Student: The target is an MD-2-related lipid-recognition domain-containing protein from Streptomycetaceae.

Target sequence: MAITWTNAGSSDHLKVSDVSFDPQTPVKGKDLTVTLTGTLNTDVTSGEARSTLKYGIITVLKQNEPLDAAAAGPYAPQIVIPIPADSPSGSYMGSVGLTDQNDQEIACINLSLSLS

Starting nanobody, numbered sequentially along the chain: QVQLVESGGGLAKPGGSLRLSCVATGTIYRINDMGWYRQAPGKDRELVAEITSSGAPTYADSVKGRFTISRDDAKNAVYLQMSDLKSEDTAVYYCNIEDEIKYGKRQLYFVYWGQGTRVTVSS

In silico complex, binder last:
């Protein structure tokens, strides 16, 4: 089952052209790497990536990690979402938000995935 | 491998009081925030109260002044003292905890939920 995504951002500094997933189908017990590919319209000197994962309406994971500096231009940050081996089967909703040193939005995407 | 067990629910009359308890057991790295949520029939689960690792509480407007959250880190427990109960407080109450794990520069919070304890407020 393929992971789908939507752009949930507004006034983003990163014009997202694609979001890719490794593995392309989520697997219990295997980390899911999410790559947001796009073009930055401004320099980023620091920032933060914040991720959530929900099973139905229940939050099961939250994480944050610092972003490295990046100059304006091509930019493809990667976010790793752990998927525990004992995760229940069913539908999950995810969110990945990136903010810069001024707490301004770089990007925000929503994810929809299923675990078998 | 974390289990949360809620207790203390039951039947109360309007104006009454109940104290909910939630104890976490299992392989816990570092408990961060702890909280209580509730879900009435046909409604979404909503935040009731949350307490940070430093002891700072946050309450839903509907329960401010009536409910008090507290934690006992030695027991891995979170409590909800409910006073001046109203019929709209009727719900299944769930506790949660965030187990904080650092992995390099990444900060992960796995969120665990209890099975729920029913609170019924009726005259």
């Amino acid at each position: 089952m393929a992971i789908t995504w939507t752009n949930a951002g507004s006034s983003d500094h990163l014009k997202v052209s694609d979001v890719s997933f490794d593995p392309q189908t989520p697997v219990k017990g295997k980390d899911l790497t999410v790559t947001l590919t796009g073009t930055l319209n401004t320099d980023v000197t620091s920032g933060e990536a914040r991720s959530t994962l929900k099973y139905g309406i229940i939050t099961v994971l939250k994480q944050n990690e610092p972003l490295d500096a990046a100059a304006a231009g091509p930019y493809a940050p990667q976010i790793v979402i752990p998927i525990p081996a004992d995760s229940p089967s069913g539908s999950y909703m995810g969110s990945v938000g990136l903010t810069d040193q001024n707490d301004q939005e770089i990007a925000c995407i929503n994810l929809s995935l299923s675990l078998s | 491998q974390v289990q949360l067990v809620e207790s203390g629910g039951g039947l109360a009359k309007p104006g009454g009081s109940l104290r909910l308890s939630c104890v976490a057991t299992g392989t816990i790295y570092r408990i961060n925030d702890m909280g209580w949520y509730r879900q009435a029939p046909g409604k979404d689960r909503e935040l009731v109260a949350e307490i940070t690792s430093s002891g700072a509480p946050t309450y839903a407007d509907s329960v401010k002044g009536r409910f008090t959250i507290s934690r006992d880190d030695a027991k891995n427990a979170v409590y909800l003292q409910m006073s001046d109960l109203k019929s709209e407080d009727t719900a299944v109450y769930y506790c949660n905890i965030e187990d904080e794990i650092k992995y390099g520069k990444r900060q992960l919070y796995f969120v665990y939920w209890g099975q729920g304890t029913r609170v019924t407020v009726s005259s």

Tutor: All structures and binding changes here come from computational prediction, not laboratory measurement.

Student: What does the nanobody mutation L108I do?

Tutor: It comes out ahead in the prediction and becomes the template, the design that further mutations build on. Leu108, in the binder's CDR3 loop, rests against the target's Gln63 and Pro82. Isoleucine keeps those contacts and also reaches the target's Leu61. Branching closer to the backbone may fit this largely nonpolar patch better.

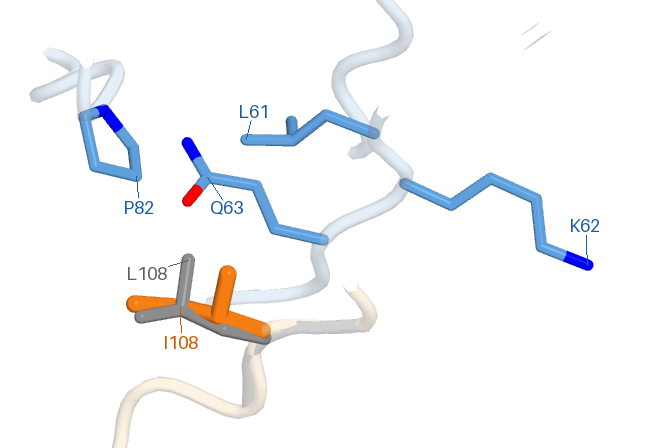
L108I beside target Leu61, Lys62, Gln63 and Pro82, with the old side chain gray, the new one orange and target residues blue. Throughout, dashed lines are the polar contacts of just the one model drawn; the description keeps to bonds found in a majority of the models.

Student: And Y109F, next door?

Tutor: It scores level with the template, so Tyr109 stays. Either residue lies against the target's Lys62 and forms a backbone-to-backbone hydrogen bond with it. The binder's Arg106 gains a hydrogen bond to target Gln63, without evident benefit. The tyrosine hydroxyl appears dispensable.

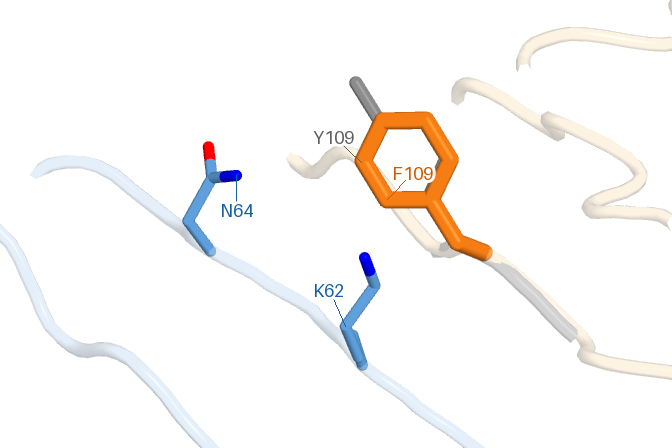
Y109F with target Lys62 and Asn64.

Student: How does R106L fare?

Tutor: Computed binding goes down. Arg106, also in CDR3, lies against the target's Glu65 and Val80. Leucine touches Gln63 and Glu65 but loses Val80, and a new salt bridge from binder Lys105 to target Asp68 does not make up the difference. A long, positive side chain may suit the neighborhood of acidic Glu65 better.

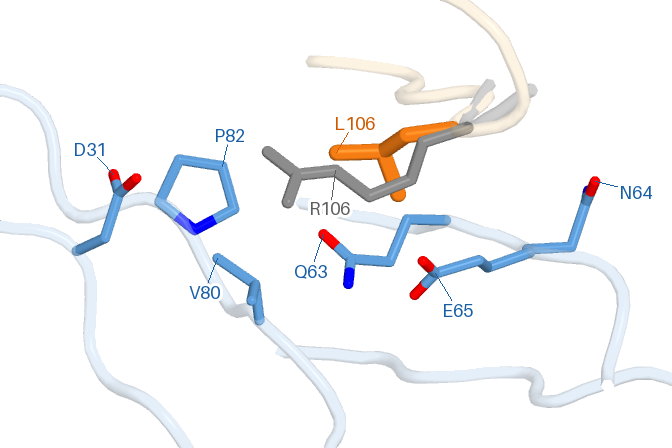
R106L with target Asp31, Gln63, Asn64, Glu65, Val80 and Pro82.

Student: What about I108N together with Y109E?

Tutor: The pair scores below the template. Asn108 keeps isoleucine's partners and adds a hydrogen bond to target Gln63, which binder Arg106 now touches too. Glu109 retains the backbone bond to target Lys62 but no longer rests against that residue. Losing nonpolar surface could be costly at either position, and this trial cannot separate them.

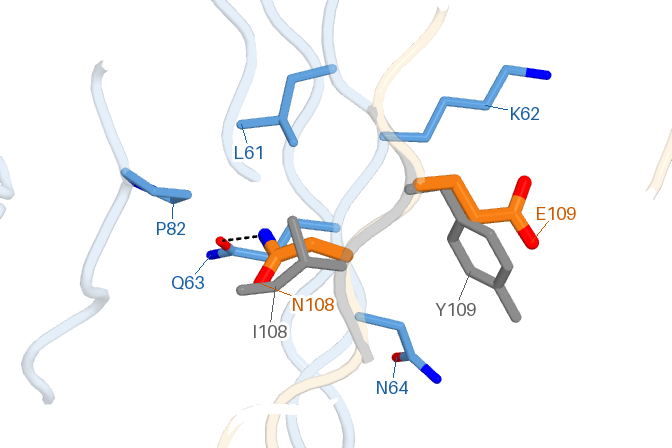
I108N and Y109E with target Leu61, Lys62, Gln63, Asn64 and Pro82.

Student: Suppose R106G is combined with Y109F.

Tutor: That is disfavored by the calculation. Gly106 only grazes the target's Asn64, Glu65 and Pro66, while Phe109 keeps tyrosine's contacts. Elsewhere, binder Tyr103 picks up target Asp31 and Val80, and Lys105 pairs with target Asp68, but binder Phe110 loses target Pro82. Since Y109F alone is neutral, removing the arginine side chain is the likelier cause.

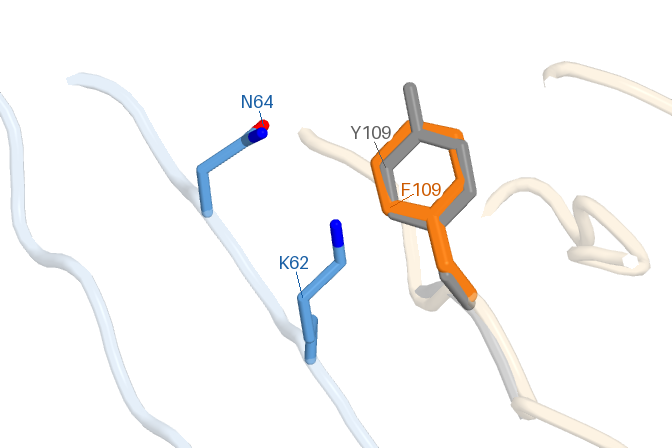
The Y109F mutation of this pair, with target Lys62 and Asn64.

Student: What happens with K105P?

Tutor: The prediction is essentially unchanged, and Lys105 stays. Proline sits against the target's Pro66 just as lysine does. This part of CDR3 seems to tolerate a rigid residue, and lysine's charge apparently contributes little in this template.

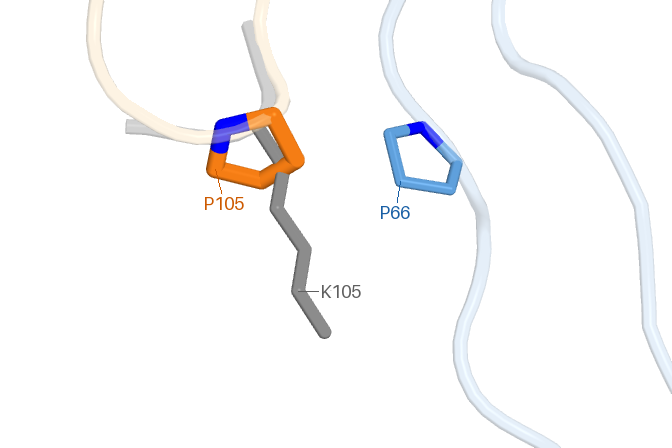
K105P with target Pro66.

Student: And K105I with Q107H?

Tutor: Together they come out behind in the prediction. Ile105 still touches the target's Pro66, and His107 preserves the backbone hydrogen bond that Gln107 makes with target Asn64. The contacts do not explain the drop, and neither mutation can be singled out.

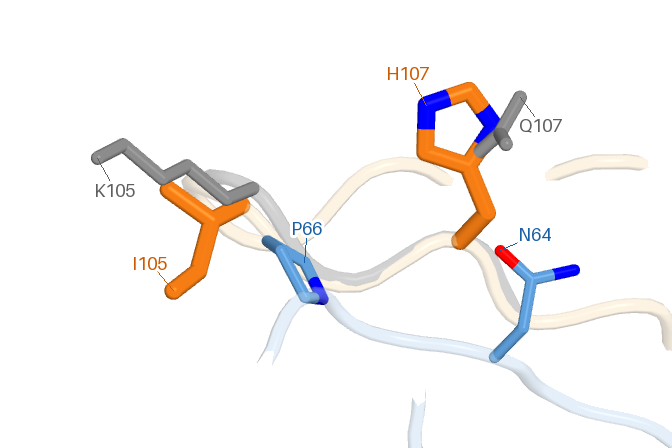
Q107H and K105I with target Asn64 and Pro66.

Student: What do I108P and Y109A do together?

Tutor: Computed binding falls sharply. The model cannot place this nanobody reliably, so there are no new contacts to read. In the template, these positions cover the target's Leu61, Lys62, Gln63 and Pro82. Proline could distort the backbone where it pairs with the target strand, and alanine removes most of the side chain lying against Lys62. Either could matter.

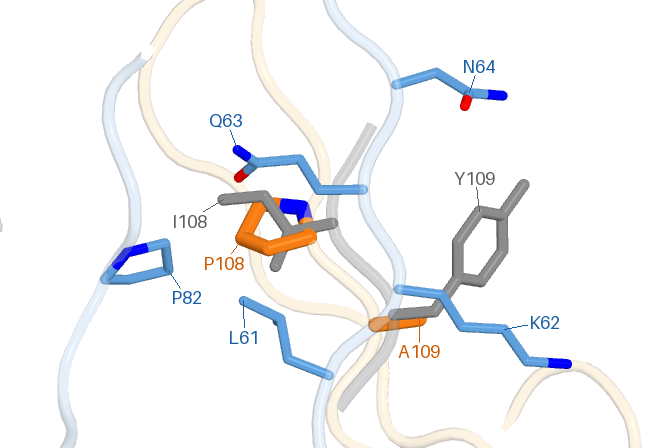
I108P and Y109A with target Leu61, Lys62, Gln63, Asn64 and Pro82.

Student: How about a larger ring, Y109W?

Tutor: It scores about the same as the template, which is retained. Tryptophan keeps both the backbone bond and the contact with target Lys62, and spreads onto Gln63 and Asn64. There is room for it, but covering more surface brings no predicted gain.

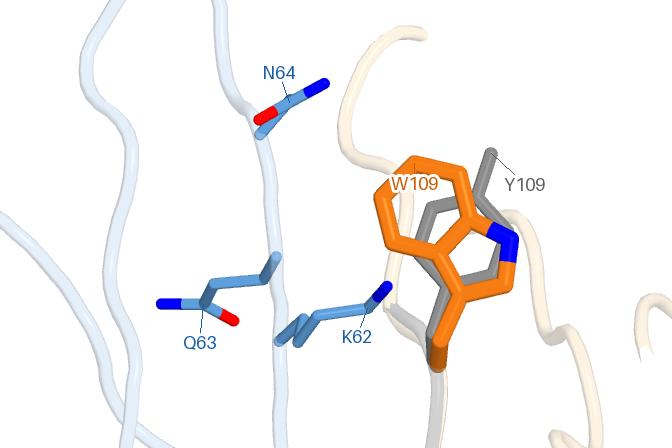
Y109W with target Lys62, Gln63 and Asn64.

Student: And a smaller ring, Y109H?

Tutor: That is strongly disfavored by the calculation, and no dependable binding arrangement emerges. Tyrosine, phenylalanine and tryptophan all offer a broad nonpolar face to the hydrocarbon stretch of target Lys62. Histidine is more polar, so I would infer that hydrophobic character matters more here than simply having a ring.

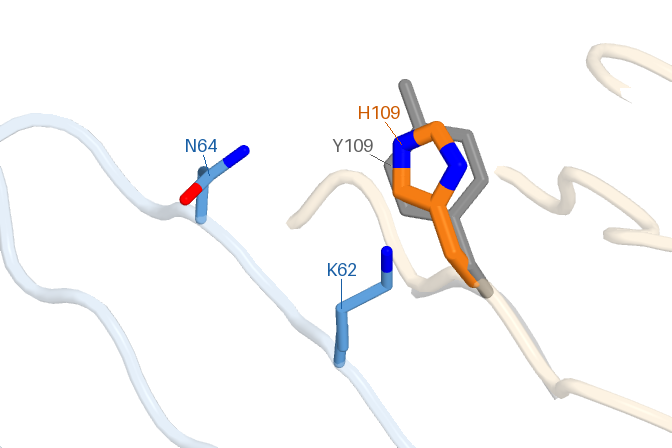
Y109H with target Lys62 and Asn64.

Student: What does Y109K give?

Tutor: It scores far below the template. Lys109 keeps the backbone bond and still lies against the target's Lys62, so the contacts alone do not account for this. Placing one positive charge beside another is a plausible penalty, and it fits the apparent preference for a hydrophobic residue here.

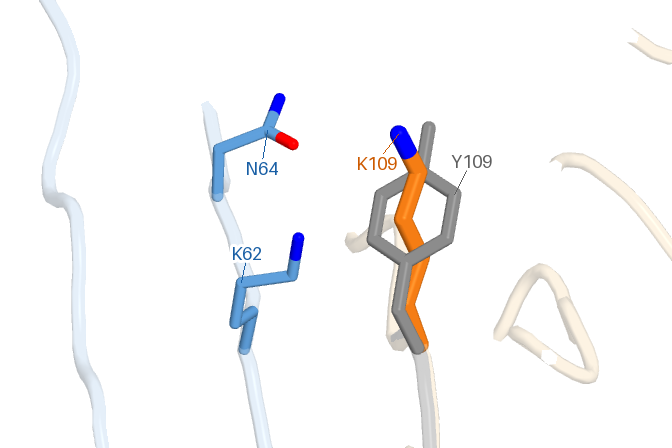
Y109K with target Lys62 and Asn64.

Student: What about F110P?

Tutor: It is expected to reduce affinity greatly, and the model finds no trustworthy placement for the binder. Phe110 in CDR3 normally covers the target's Leu61, Pro82 and Pro84, a hydrophobic patch well suited to an aromatic ring. Proline removes that ring and constrains the backbone between residues 109 and 111, which both hydrogen-bond to the target strand. Both effects may contribute.

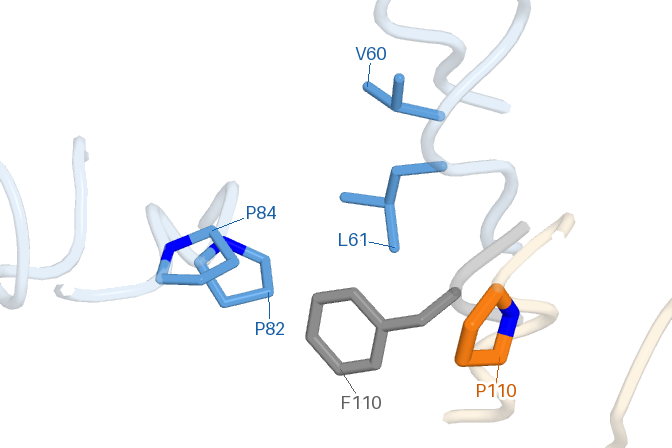
F110P with target Val60, Leu61, Pro82 and Pro84.

Student: How does E98Y with K105M turn out?

Tutor: The pair comes out far behind in the prediction, with a complex too uncertain to interpret. In the template, Glu98 near the start of CDR3 forms a salt bridge with target Lys62, and Lys105 touches target Pro66. Tyrosine cannot supply that negative charge. Because position 105 tolerates proline, I suspect the lost salt bridge, though E98Y is not tested alone.

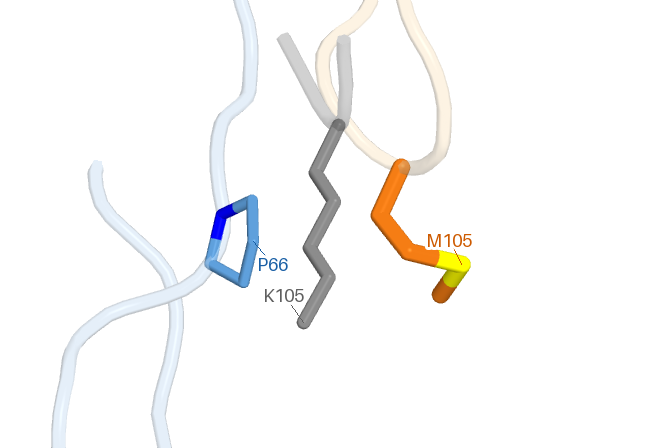
The K105M mutation of this pair, with target Pro66.

Student: And R106Q with V111T?

Tutor: Computed binding drops steeply, again without a reliable bound structure. Glutamine removes arginine's charge near the target's Glu65 and Val80. Val111 in CDR3 normally rests on target Thr59 and Val60 and makes a backbone hydrogen bond with Val60. Threonine has a similar shape but brings a hydroxyl into that contact. The loss cannot be assigned to just one of them.

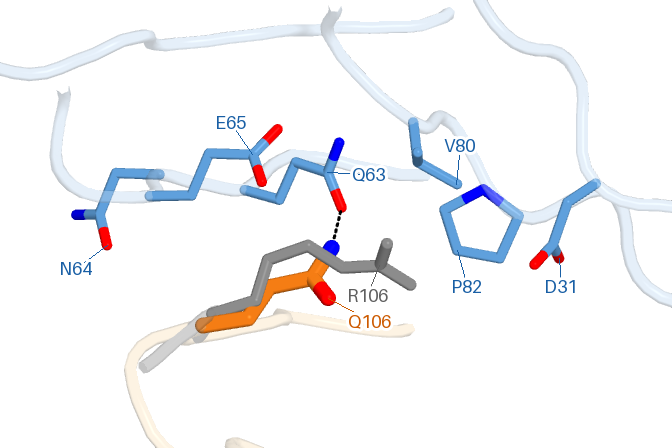
The R106Q mutation of this pair, with target Asp31, Gln63, Asn64, Glu65, Val80 and Pro82.

Student: What does I108V do?

Tutor: It is favored by the calculation and becomes the new template. Valine touches the same target residues as isoleucine, Leu61, Gln63 and Pro82, and binder Arg106 gains a contact with Gln63. Both side chains branch at the beta carbon, which suits an extended backbone. The smaller one may fit more comfortably, although the contacts do not settle this.

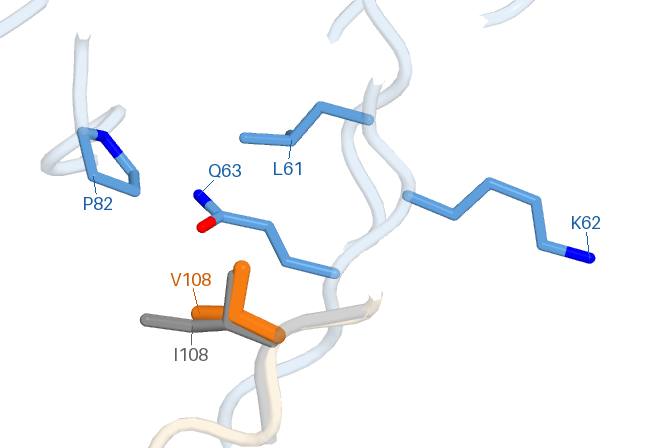
I108V with target Leu61, Lys62, Gln63 and Pro82.

Student: What about K105R and Y109L on that template?

Tutor: The combination is expected to enhance affinity, and both mutations are carried forward. Arg105 keeps the contact with target Pro66 and adds a salt bridge to Asp68. Leu109 preserves the backbone bond and the contact with target Lys62, so a nonpolar side chain can serve without a ring. Binder Arg106 loses its contact with Gln63. The salt bridge may help, but neither mutation is tested alone, and Lys105 makes that bridge in some designs that score below their template.

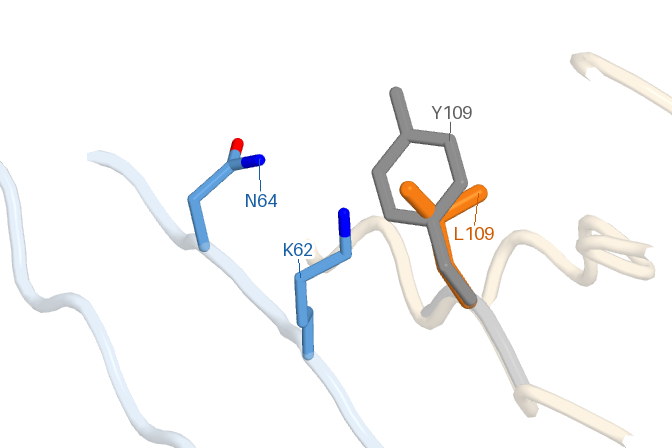
The Y109L mutation of this pair, with target Lys62 and Asn64.

Student: How does R106M compare?

Tutor: It scores far below the template. Methionine still touches the target's Glu65 and Val80 and adds Gln63, but it loses the hydrogen bond that Arg106 makes to the Val80 backbone in this template. Reaching Val80 is apparently not enough. Arginine's charge and hydrogen-bonding ability probably matter, consistent with every replacement tried here faring worse.

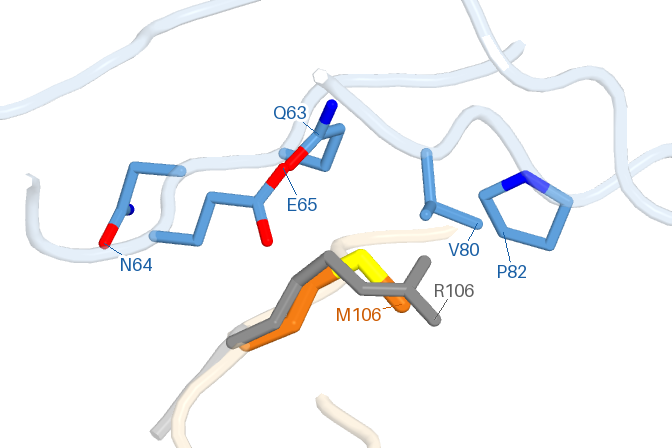
R106M with target Gln63, Asn64, Glu65, Val80 and Pro82.

Student: And V108I, now that its neighbors have changed?

Tutor: It comes out behind in the prediction, so valine stays. Both residues contact the target's Leu61, Gln63 and Pro82, leaving no obvious structural explanation. Still, valine is preferred to isoleucine in both backgrounds, which suggests that the extra carbon is unhelpful.

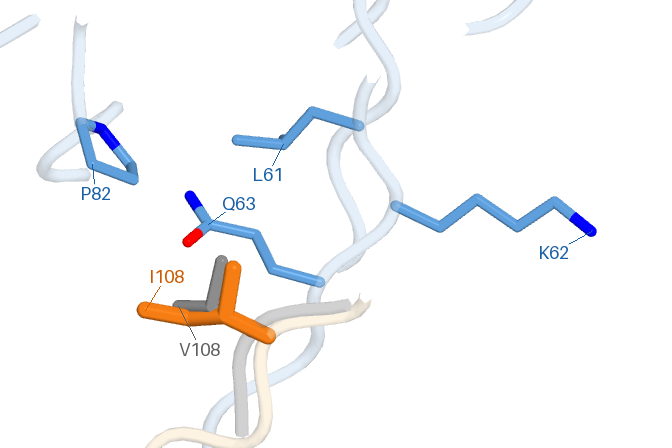
V108I with target Leu61, Lys62, Gln63 and Pro82.

Student: Which design is best overall?

Tutor: The one carrying K105R, L108V and Y109L relative to the start. It scores far above the starting nanobody in the prediction, although its modelled interface is only moderately confident.

Final sequence: QVQLVESGGGLAKPGGSLRLSCVATGTIYRINDMGWYRQAPGKDRELVAEITSSGAPTYADSVKGRFTISRDDAKNAVYLQMSDLKSEDTAVYYCNIEDEIKYGRRQVLFVYWGQGTRVTVSS

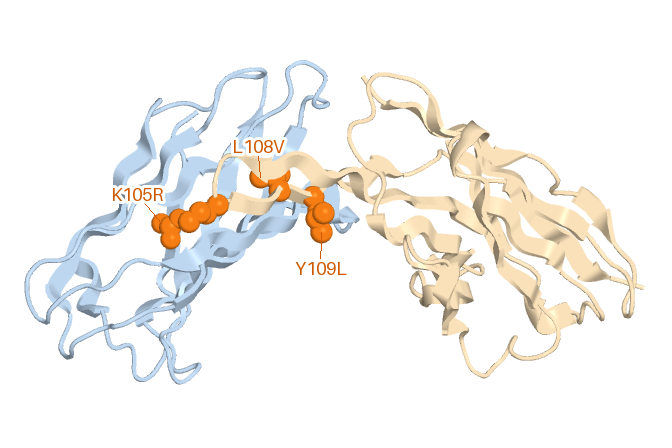
The whole final complex, with the target pale blue, the binder pale orange and side chains that differ from the start as orange spheres.

Student: So what does this target want from a binder?

Tutor: The predictions favor an extended CDR3 running along a target strand, with binder Gln107, Leu109 and Val111 making backbone hydrogen bonds to target Asn64, Lys62 and Val60. Framework Trp113 continues the interface at target Ile58 and Thr59, though it is never varied.

Along this stretch, they favor nonpolar side chains: compact valine at 108 against Leu61, Gln63 and Pro82, leucine or a hydrophobic aromatic at 109 against Lys62, and phenylalanine at 110 over Leu61, Pro82 and Pro84. Around them, they favor keeping Arg106 by Glu65 and Val80. Glu98 pairing with Lys62, Arg105 pairing with Asp68, and Val111 also belong to the best design, but their support comes only from combined mutations.

The calculations argue against replacing Arg106, putting histidine or lysine at 109, or putting proline at 110. Less directly, they also discourage proline or asparagine at 108 and glutamate or alanine at 109. Extra contacts alone do not reliably improve predicted binding, so the chemistry at each position is the better guide.